The target was replication protein A 14 kDa subunit B from flowering plants (Mesangiospermae), or possibly one domain of it: MDTSSPAAFVNGALLRRYIGQKVRAVIQVIRSDVGSVIGKSTDDQQIVVKGSPQPPLTTYLEVIGIAETDNTIRAEVWTNFGDSFDVQNYNELCKLANGEFRHLFI

The starting binder was a nanobody, numbered here sequentially along its chain: QVQLQESGGGLVQPGGSLRLSCAASGSIPGFYFMGWYRQAPGKQREPVAISTLIPYEFYAEPVKGRFTISRDNAQNKVYLQMNSLKPEDTAVYYCWLYQSEVNVKSWGQGTQVTVSS

A model of the two together, with the target as the first chain:
């Protein structure tokens, strides 16, 4: 994964810490509307991802973009992660990336 | 208790390659991260690479593009493929396992890597 422009690893609970900053999140797609994707974060919070991804979408997406609010991301990059994903491992990764090992991820 | 055993270190010329291996045994947890740290003479131990159980691997900036971490979860092993080695990579390399749910770290005894012409 290219990290030349670092994006903070976040789930739903962490998004508010990074408003205005580049973030990386994994979203379970609930609905794809014109101009947005409505999804569920790995810690079960609703997230609105603004943008128009290229179909077809898998159930899980990685989104890199700018956090606009505590539940909204303006997408820059969309990546299909398939139809199964270890959401608990991702939440543990978020703890690692925002804790004592933060310097490895930013 | 988790025990970690490294292997694969040695002496190699600049530009060469080595593959480090680490086997975990004992009471293996359900959730853990594994990775590699290194310690050069006179310096503090520093992270090199971390493998997760999802499609994220993390590398320290000096090794990006040259080192690749991988896992064999069936055998509880982690590997570090080190290519294009430089004298600056000379260090003792430590396998590391982190149980994030309980904030517990386990360390191997280390394996020496020496890159010298």
């Amino acid at each position: 994964m290219d990290t030349s422009s670092p994006a903070a690893f976040v789930n739903g609970a962490l998004l508010r810490r990074y408003i205005g900053q580049k973030v990386r999140a994994v979203i379970q797609v609930i609905r794809s509307d014109v101009g947005s994707v409505i999804g569920k974060s790995t810690d079960d919070q609703q997230i609105v991802v603004k943008g128009s991804p290229q179909p077809p979408l898998t159930t899980y997406l990685e989104v890199i973009g700018i956090a606009e609010t505590d539940n909204t991301i303006r997408a820059e990059v969309w990546t299909n992660f398939g139809d199964s994903f270890d959401v608990q491992n991702y939440n543990e990764l978020c703890k690692l990336a925002n804790g004592e090992f933060r310097h490895l991820f930013i | 208790q988790v025990q970690l055993q490294e292997s694969g270190g040695g002496l190699v010329q600049p530009g060469g390659s080595l593959r480090l291996s680490c086997a975990a045994s004992g009471s293996i947890p359900g959730f853990y991260f594994m990775g590699w740290y290194r310690q050069a003479p006179g310096k503090q131990r520093e992270p090199v690479a971390i493998s997760t159980l999802i499609p994220y691997e993390f590398y320290a900036e000096p090794v990006k593009g040259r080192f690749t971490i991988s896992r064999d979860n069936a055998q509880n092993k982690v590997y570090l493929q080190m290519n294009s080695l430089k004298p600056e990579d000379t260090a003792v390399y430590y396998c590391w396992l982190y149980q994030s749910e309980v904030n517990v770290k386990s360390w191997g005894q280390g394996t020496q890597v020496t890159v010298s012409s």

The site centered on the target's helical stretch from Gln88 to Leu96, with Glu100, Phe101, Leu104 and Phe105 beyond it and strand residues including Phe9, Arg24, Glu62 and Phe81 alongside. The binder's CDR1 lay against the helix, its CDR2 reached from the strands to Leu104, and its CDR3 and framework met around target Phe101. Nothing was measured experimentally, and all structures and binding effects are computational predictions. Each candidate was built on and compared with the reference, the best design up to that point.

F58N+W96Y appeared to impair predicted binding. In the starting design, binder Phe58 in CDR2 lay against target Phe9, Leu93 and Phe105, and Trp96 in CDR3 against Phe101. Both swaps put smaller, more polar groups beside hydrophobic surface, but the candidate could not be placed reliably on the target, so neither could be singled out.

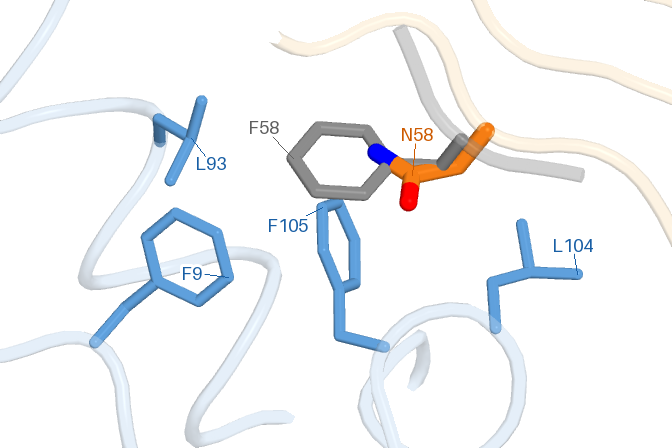
F58N is shown with target Phe9, Leu93, Leu104 and Phe105, with the old side chain gray, the new one orange and target residues blue, as in all close-ups. In every panel, a dashed line is a polar contact in that particular model; the text counts only contacts that most of the models share.

Carrying L53I+Y56L, the binder was predicted to be weaker than the reference. In CDR2, Leu53 had only brushed target Asn89, whereas Tyr56 nestled among Phe9, Arg24, Phe81, Tyr90 and Leu93 and hydrogen-bonded to Glu62. Leucine has neither the ring nor the hydroxyl for that role, a plausible cost, although no dependable pose emerged to check it.

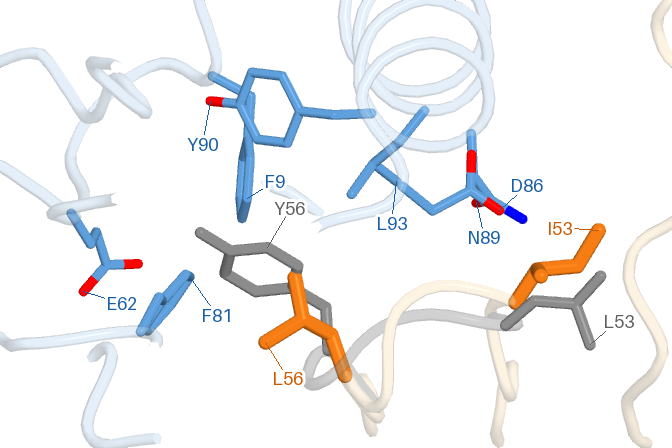
L53I+Y56L is laid onto the earlier design's pose, near target Phe9, Glu62, Phe81, Asn89 and Tyr90.

For the F33H+W96Y variant, computed affinity declined sharply. Binder Phe33 in CDR1 had covered target Glu92, Leu93 and Leu96, and histidine is a more polar partner for those leucines. Tyrosine at 96 again offered target Phe101 a smaller ring. With the pose uncertain, these remained possible reasons only.

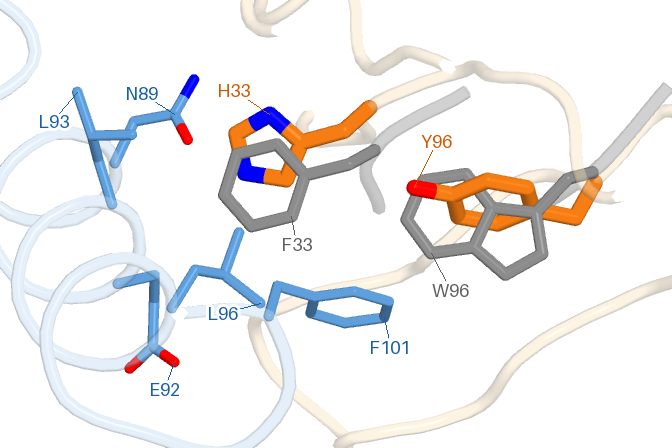
F33H+W96Y is shown with target Glu92, Leu93, Leu96 and Phe101.

Following F58G, modelled binding was greatly enhanced, and this candidate became the reference. Glycine gave up the ring's contacts and only grazed target Leu104 and Phe105, while binder Phe33 lost Leu93. However, binder Tyr59 now formed a backbone-to-backbone hydrogen bond with target Leu104, Lys64 bonded to the backbone of Ile106, and Glu101 reached Glu92. Removing the side chain probably let the two backbones approach each other.

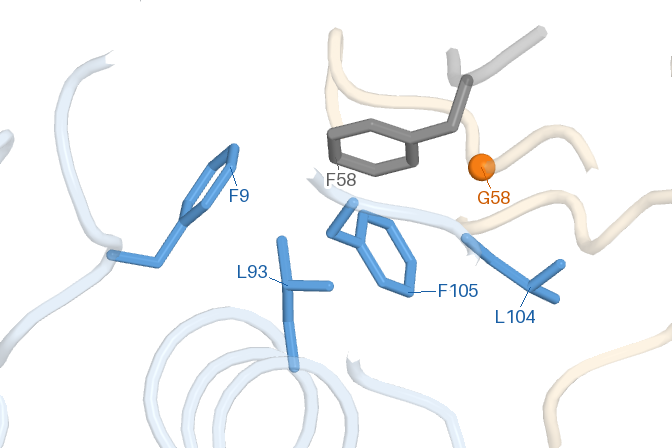
F58G is shown with target Phe9, Leu93, Leu104 and Phe105.

F31Q+L53Y appeared to weaken binding in the prediction. In CDR1, binder Phe31 had rested on target Asn89 and Glu92, and glutamine traded that for a hydrogen bond to Asp86. Tyr53 only skimmed Asp86 and Asn89, and binder Tyr98 lost target Phe101. An exposed hydrogen bond competes with water and may not have repaid the lost packing.

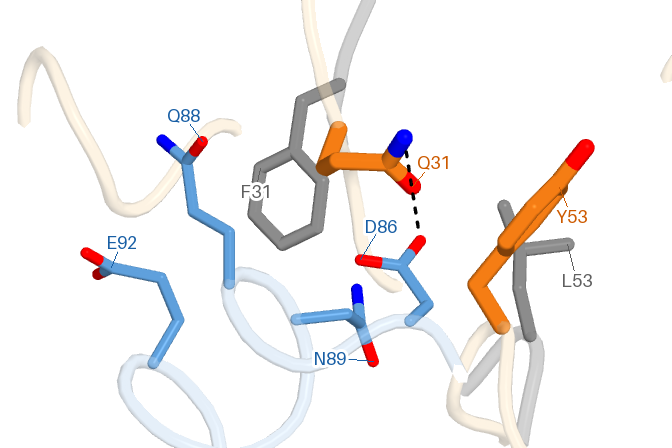
F31Q+L53Y is shown with target Asp86, Gln88, Asn89 and Glu92.

With I50V+Y59R, the binder was expected to be much weaker than the reference. In CDR2, Val50 kept isoleucine's contacts with target Leu96 and Leu104 and added Phe105. Arg59 preserved the bond to Leu104, which needs only the backbone. The contacts did not explain so large a drop.

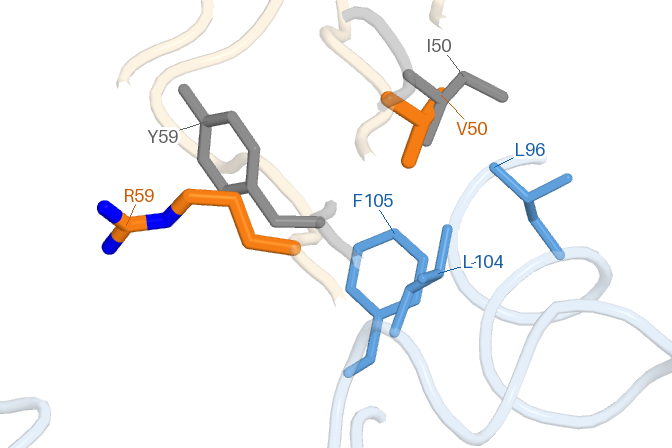
I50V+Y59R is shown with target Leu96, Leu104 and Phe105.

For L53V+Y56F, predicted affinity fell. Binder Phe56 occupied the tyrosine's pocket and also touched target Val26, but without a hydroxyl it could not hydrogen-bond to Glu62. Val53 took over target Phe85, Asn89 and Tyr90 from binder Ile54. Either the missing bond or this rearrangement of the loop could have been responsible.

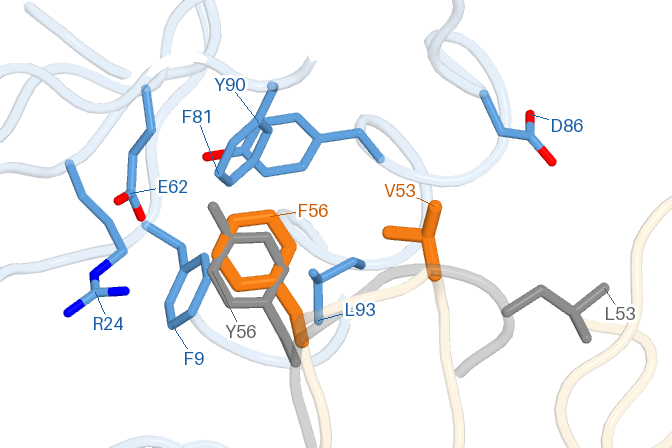
L53V+Y56F is shown with target Phe9, Arg24, Glu62, Phe81 and Tyr90.

After G58Q, computed binding was greatly reduced. Glutamine settled against target Phe105, but the bonds from binder Tyr59 and Lys64 to the target backbone disappeared, as did Ile54's contact with Phe85. Phenylalanine at 58 had lacked those same bonds, suggesting that bulk here, polar or not, held the backbones apart.

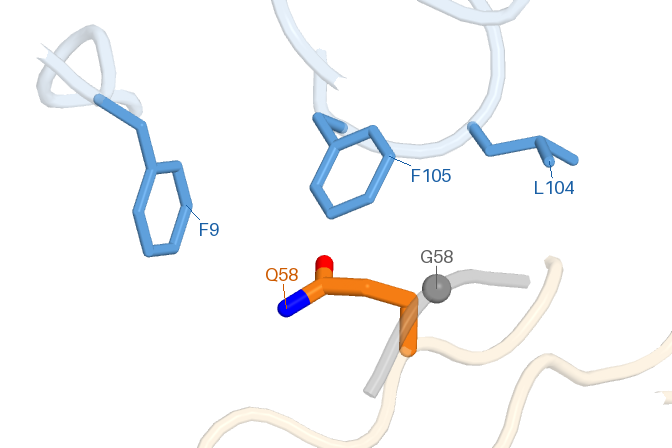
G58Q is shown with target Phe9, Leu104 and Phe105.

F33I+I54E appeared to impair modelled binding. Binder Ile33 kept target Leu96 but lost Glu92. In CDR2, Ile54 had sat against target Phe85, Asn89 and Tyr90, whereas glutamate found no stable partner, and binder Leu53 partly filled in. A carboxylate plausibly suited this aromatic patch poorly, especially near target Asp86, though both swaps removed contacts.

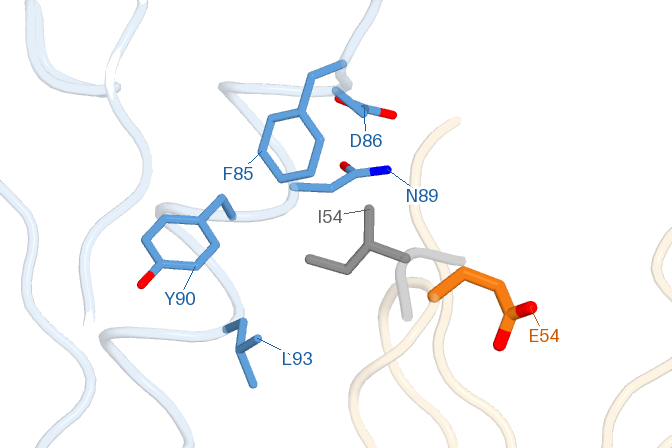
I54E is shown with target Phe85, Asp86, Asn89 and Tyr90.

Carrying F31Y+Y56L, the binder was probably far weaker than the reference, according to the prediction. Binder Tyr31 hydrogen-bonded to target Asp86 and lay along Gln88 and Asn89. Leu56 retained only Phe9 from the tyrosine's pocket and lost the Glu62 bond. The largely vacated pocket was the likelier cause, although the swaps were not separated.

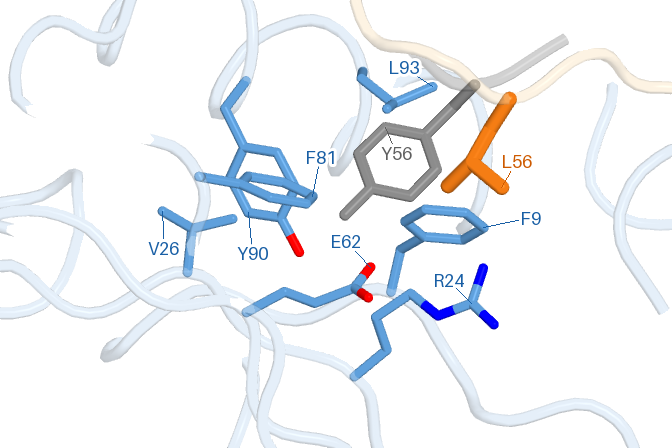
Y56L is shown with target Phe9, Arg24, Glu62, Phe81, Tyr90 and Leu93.

For the T52S variant, predicted affinity held about steady, and the reference stayed. Binder Thr52 in CDR2 had made only glancing contact with target Asn89 and Leu93, and serine still brushed Leu93. Some contacts shifted elsewhere, but the lost methyl group seemed to matter little.

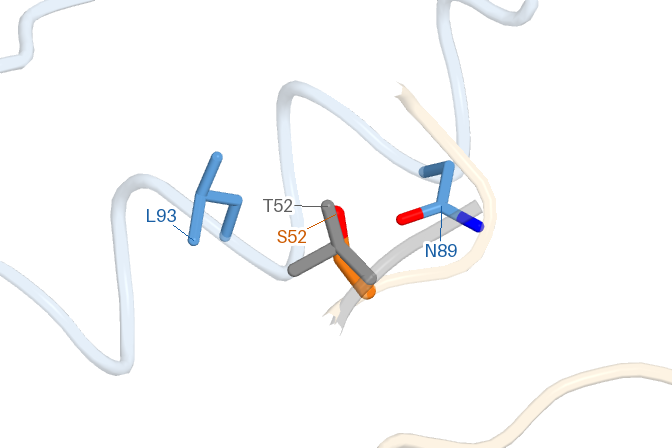
T52S is shown with target Asn89 and Leu93.

Following F31S+T52S, modelled binding was enhanced, and both swaps entered the reference. Binder Ser31 kept the contact with target Glu92 but not Asn89, Ser52 grazed Asn89, and Phe33 regained Leu93. Since T52S alone had been neutral, the gain pointed to F31S, at least alongside Ser52. A small polar residue may have suited this polar end of the helix better than a large ring.

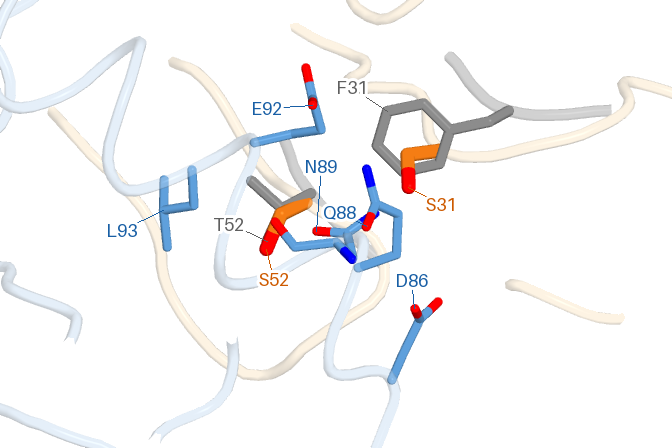
F31S+T52S is shown with target Gln88, Asn89, Glu92 and Leu93.

Y56N appeared to impair predicted binding severely. Asparagine still touched target Phe9 and Leu93 but lost Arg24, Phe81, Tyr90 and Glu62, including the hydrogen bond. Made alone, this swap tied the loss to binder position 56. A short amide evidently could neither fill the pocket nor reach the carboxylate.

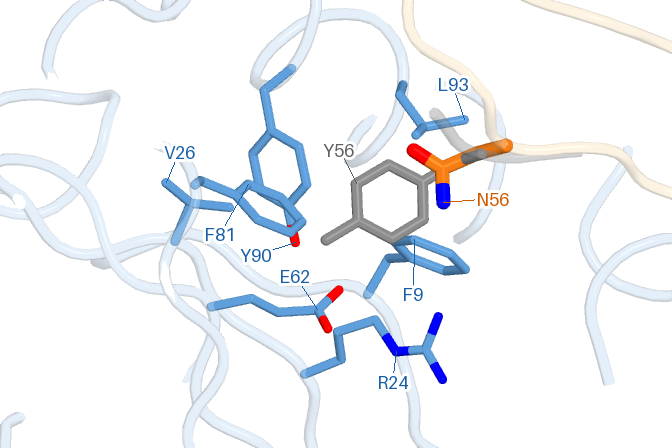
Y56N is shown with target Phe9, Arg24, Glu62, Phe81, Tyr90 and Leu93.

With Y59W+E101Y, the binder was expected to be weaker than the reference. Binder Trp59 kept the backbone bond to target Leu104. In CDR3, Glu101 had hydrogen-bonded to target Gln88 while sitting close to the like-charged Glu92, and tyrosine merely leaned on Gln88. Relieving the repulsion may not have offset the lost bond, or the larger residue at 59 may have carried its own cost.

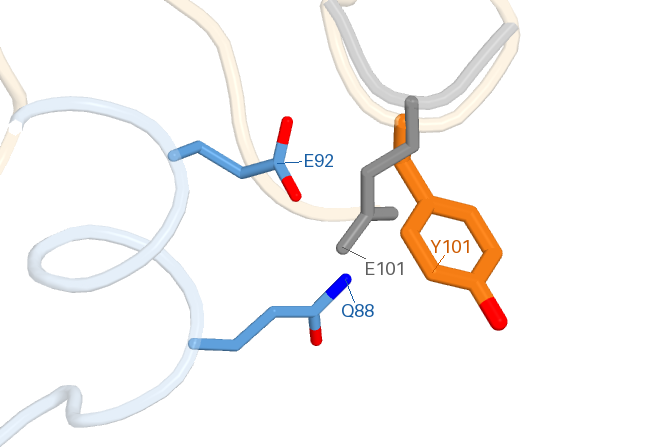
E101Y is shown with target Gln88 and Glu92.

For F33I+E101S, computed affinity declined steeply. Binder Ile33 touched target Glu92, Leu93 and Leu96, as phenylalanine had, though a branched chain may cover them less well than a flat ring. Ser101 hardly reached target Gln88 and made no bond to it, and binder Ser100 lost its hydrogen bond to Glu92. Either swap could have contributed.

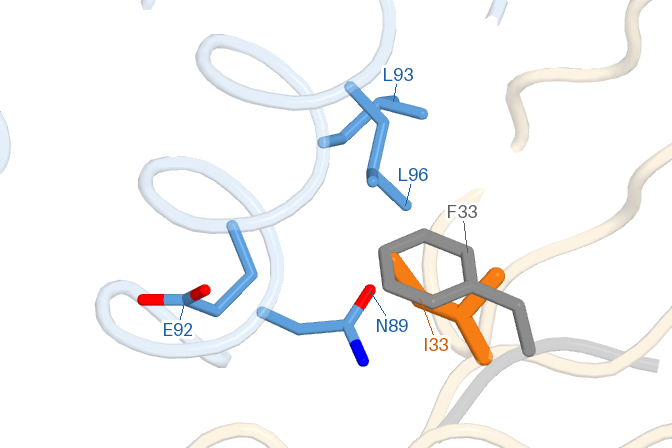
F33I is shown with target Asn89, Glu92, Leu93 and Leu96.

Following I54V+S100K, predicted binding was enhanced, and the pair joined the reference. Binder Val54 stayed on target Phe85, Asp86 and Tyr90 while releasing Asn89. In CDR3, Lys100 gave up serine's hydrogen bond to target Glu92 and stretched along Glu92, Lys95 and Leu96, while binder Ser31 gained a bond to Glu92. Lysine's long chain and positive charge may have suited this surface, but no salt bridge appeared and neither swap was tested alone.

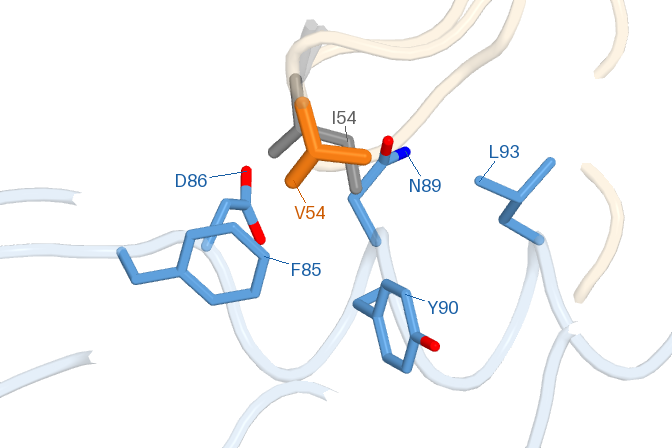
I54V is shown with target Phe85, Asp86, Asn89 and Tyr90.

S31P+Y56N appeared to impair modelled binding heavily, and the reference stayed. Binder Ser31 had been hydrogen-bonding to target Asn89 and Glu92, and proline offers neither a hydroxyl nor a backbone NH. The pose was unresolved, and because Y56N had already been very costly alone, proline's share was unknown.

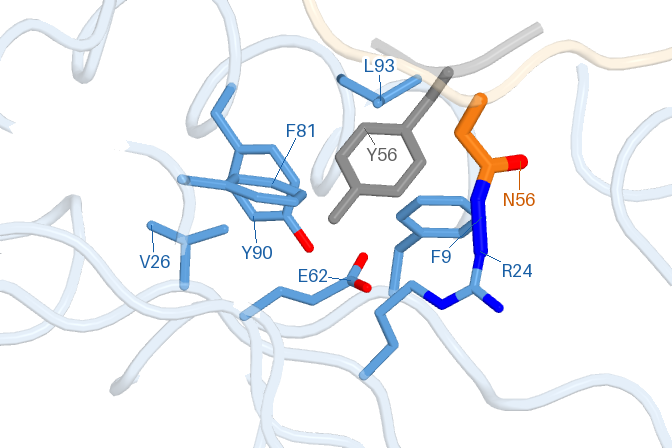
Y56N is shown with target Phe9, Arg24, Glu62, Phe81, Tyr90 and Leu93.

The best design overall carried F31S+T52S+I54V+F58G+S100K. It had a confidently modelled interface and was predicted to bind far better than the start: QVQLQESGGGLVQPGGSLRLSCAASGSIPGSYFMGWYRQAPGKQREPVAISSLVPYEGYAEPVKGRFTISRDNAQNKVYLQMNSLKPEDTAVYYCWLYQKEVNVKSWGQGTQVTVSS

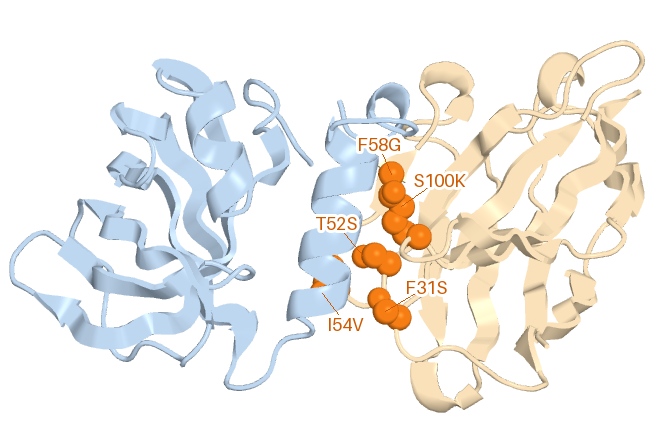
The whole final complex is shown with the target pale blue, the binder pale orange and the side chains that differ from the start as orange spheres.

The predictions most clearly favored two features of the binder's CDR2. One was tyrosine at 56, filling the target pocket around Phe9, Phe81, Tyr90 and Leu93 and bonding to Glu62. The other was glycine at 58, which apparently left room for binder Tyr59 to pair with the backbone of target Leu104. Shortening residue 56 and restoring bulk at 58 were the clearest changes to avoid.

Along the target helix, the predictions favored a small polar serine at binder position 31 near Asn89 and Glu92. On evidence from paired swaps, they also favored phenylalanine at 33 over the target's leucines, a compact hydrophobic residue rather than an acid at 54, and lysine at 100. Binder Ile50, Trp96 and Tyr98 covered the target's hydrophobic patch of Leu96, Phe101, Leu104 and Phe105, with Lys105 forming a salt bridge to target Glu100. Candidates replacing binder Ile50, Tyr59, Trp96 or Glu101 all fared worse, though never with that swap alone, so the predictions tentatively favored keeping them, even with Glu101 beside a like charge.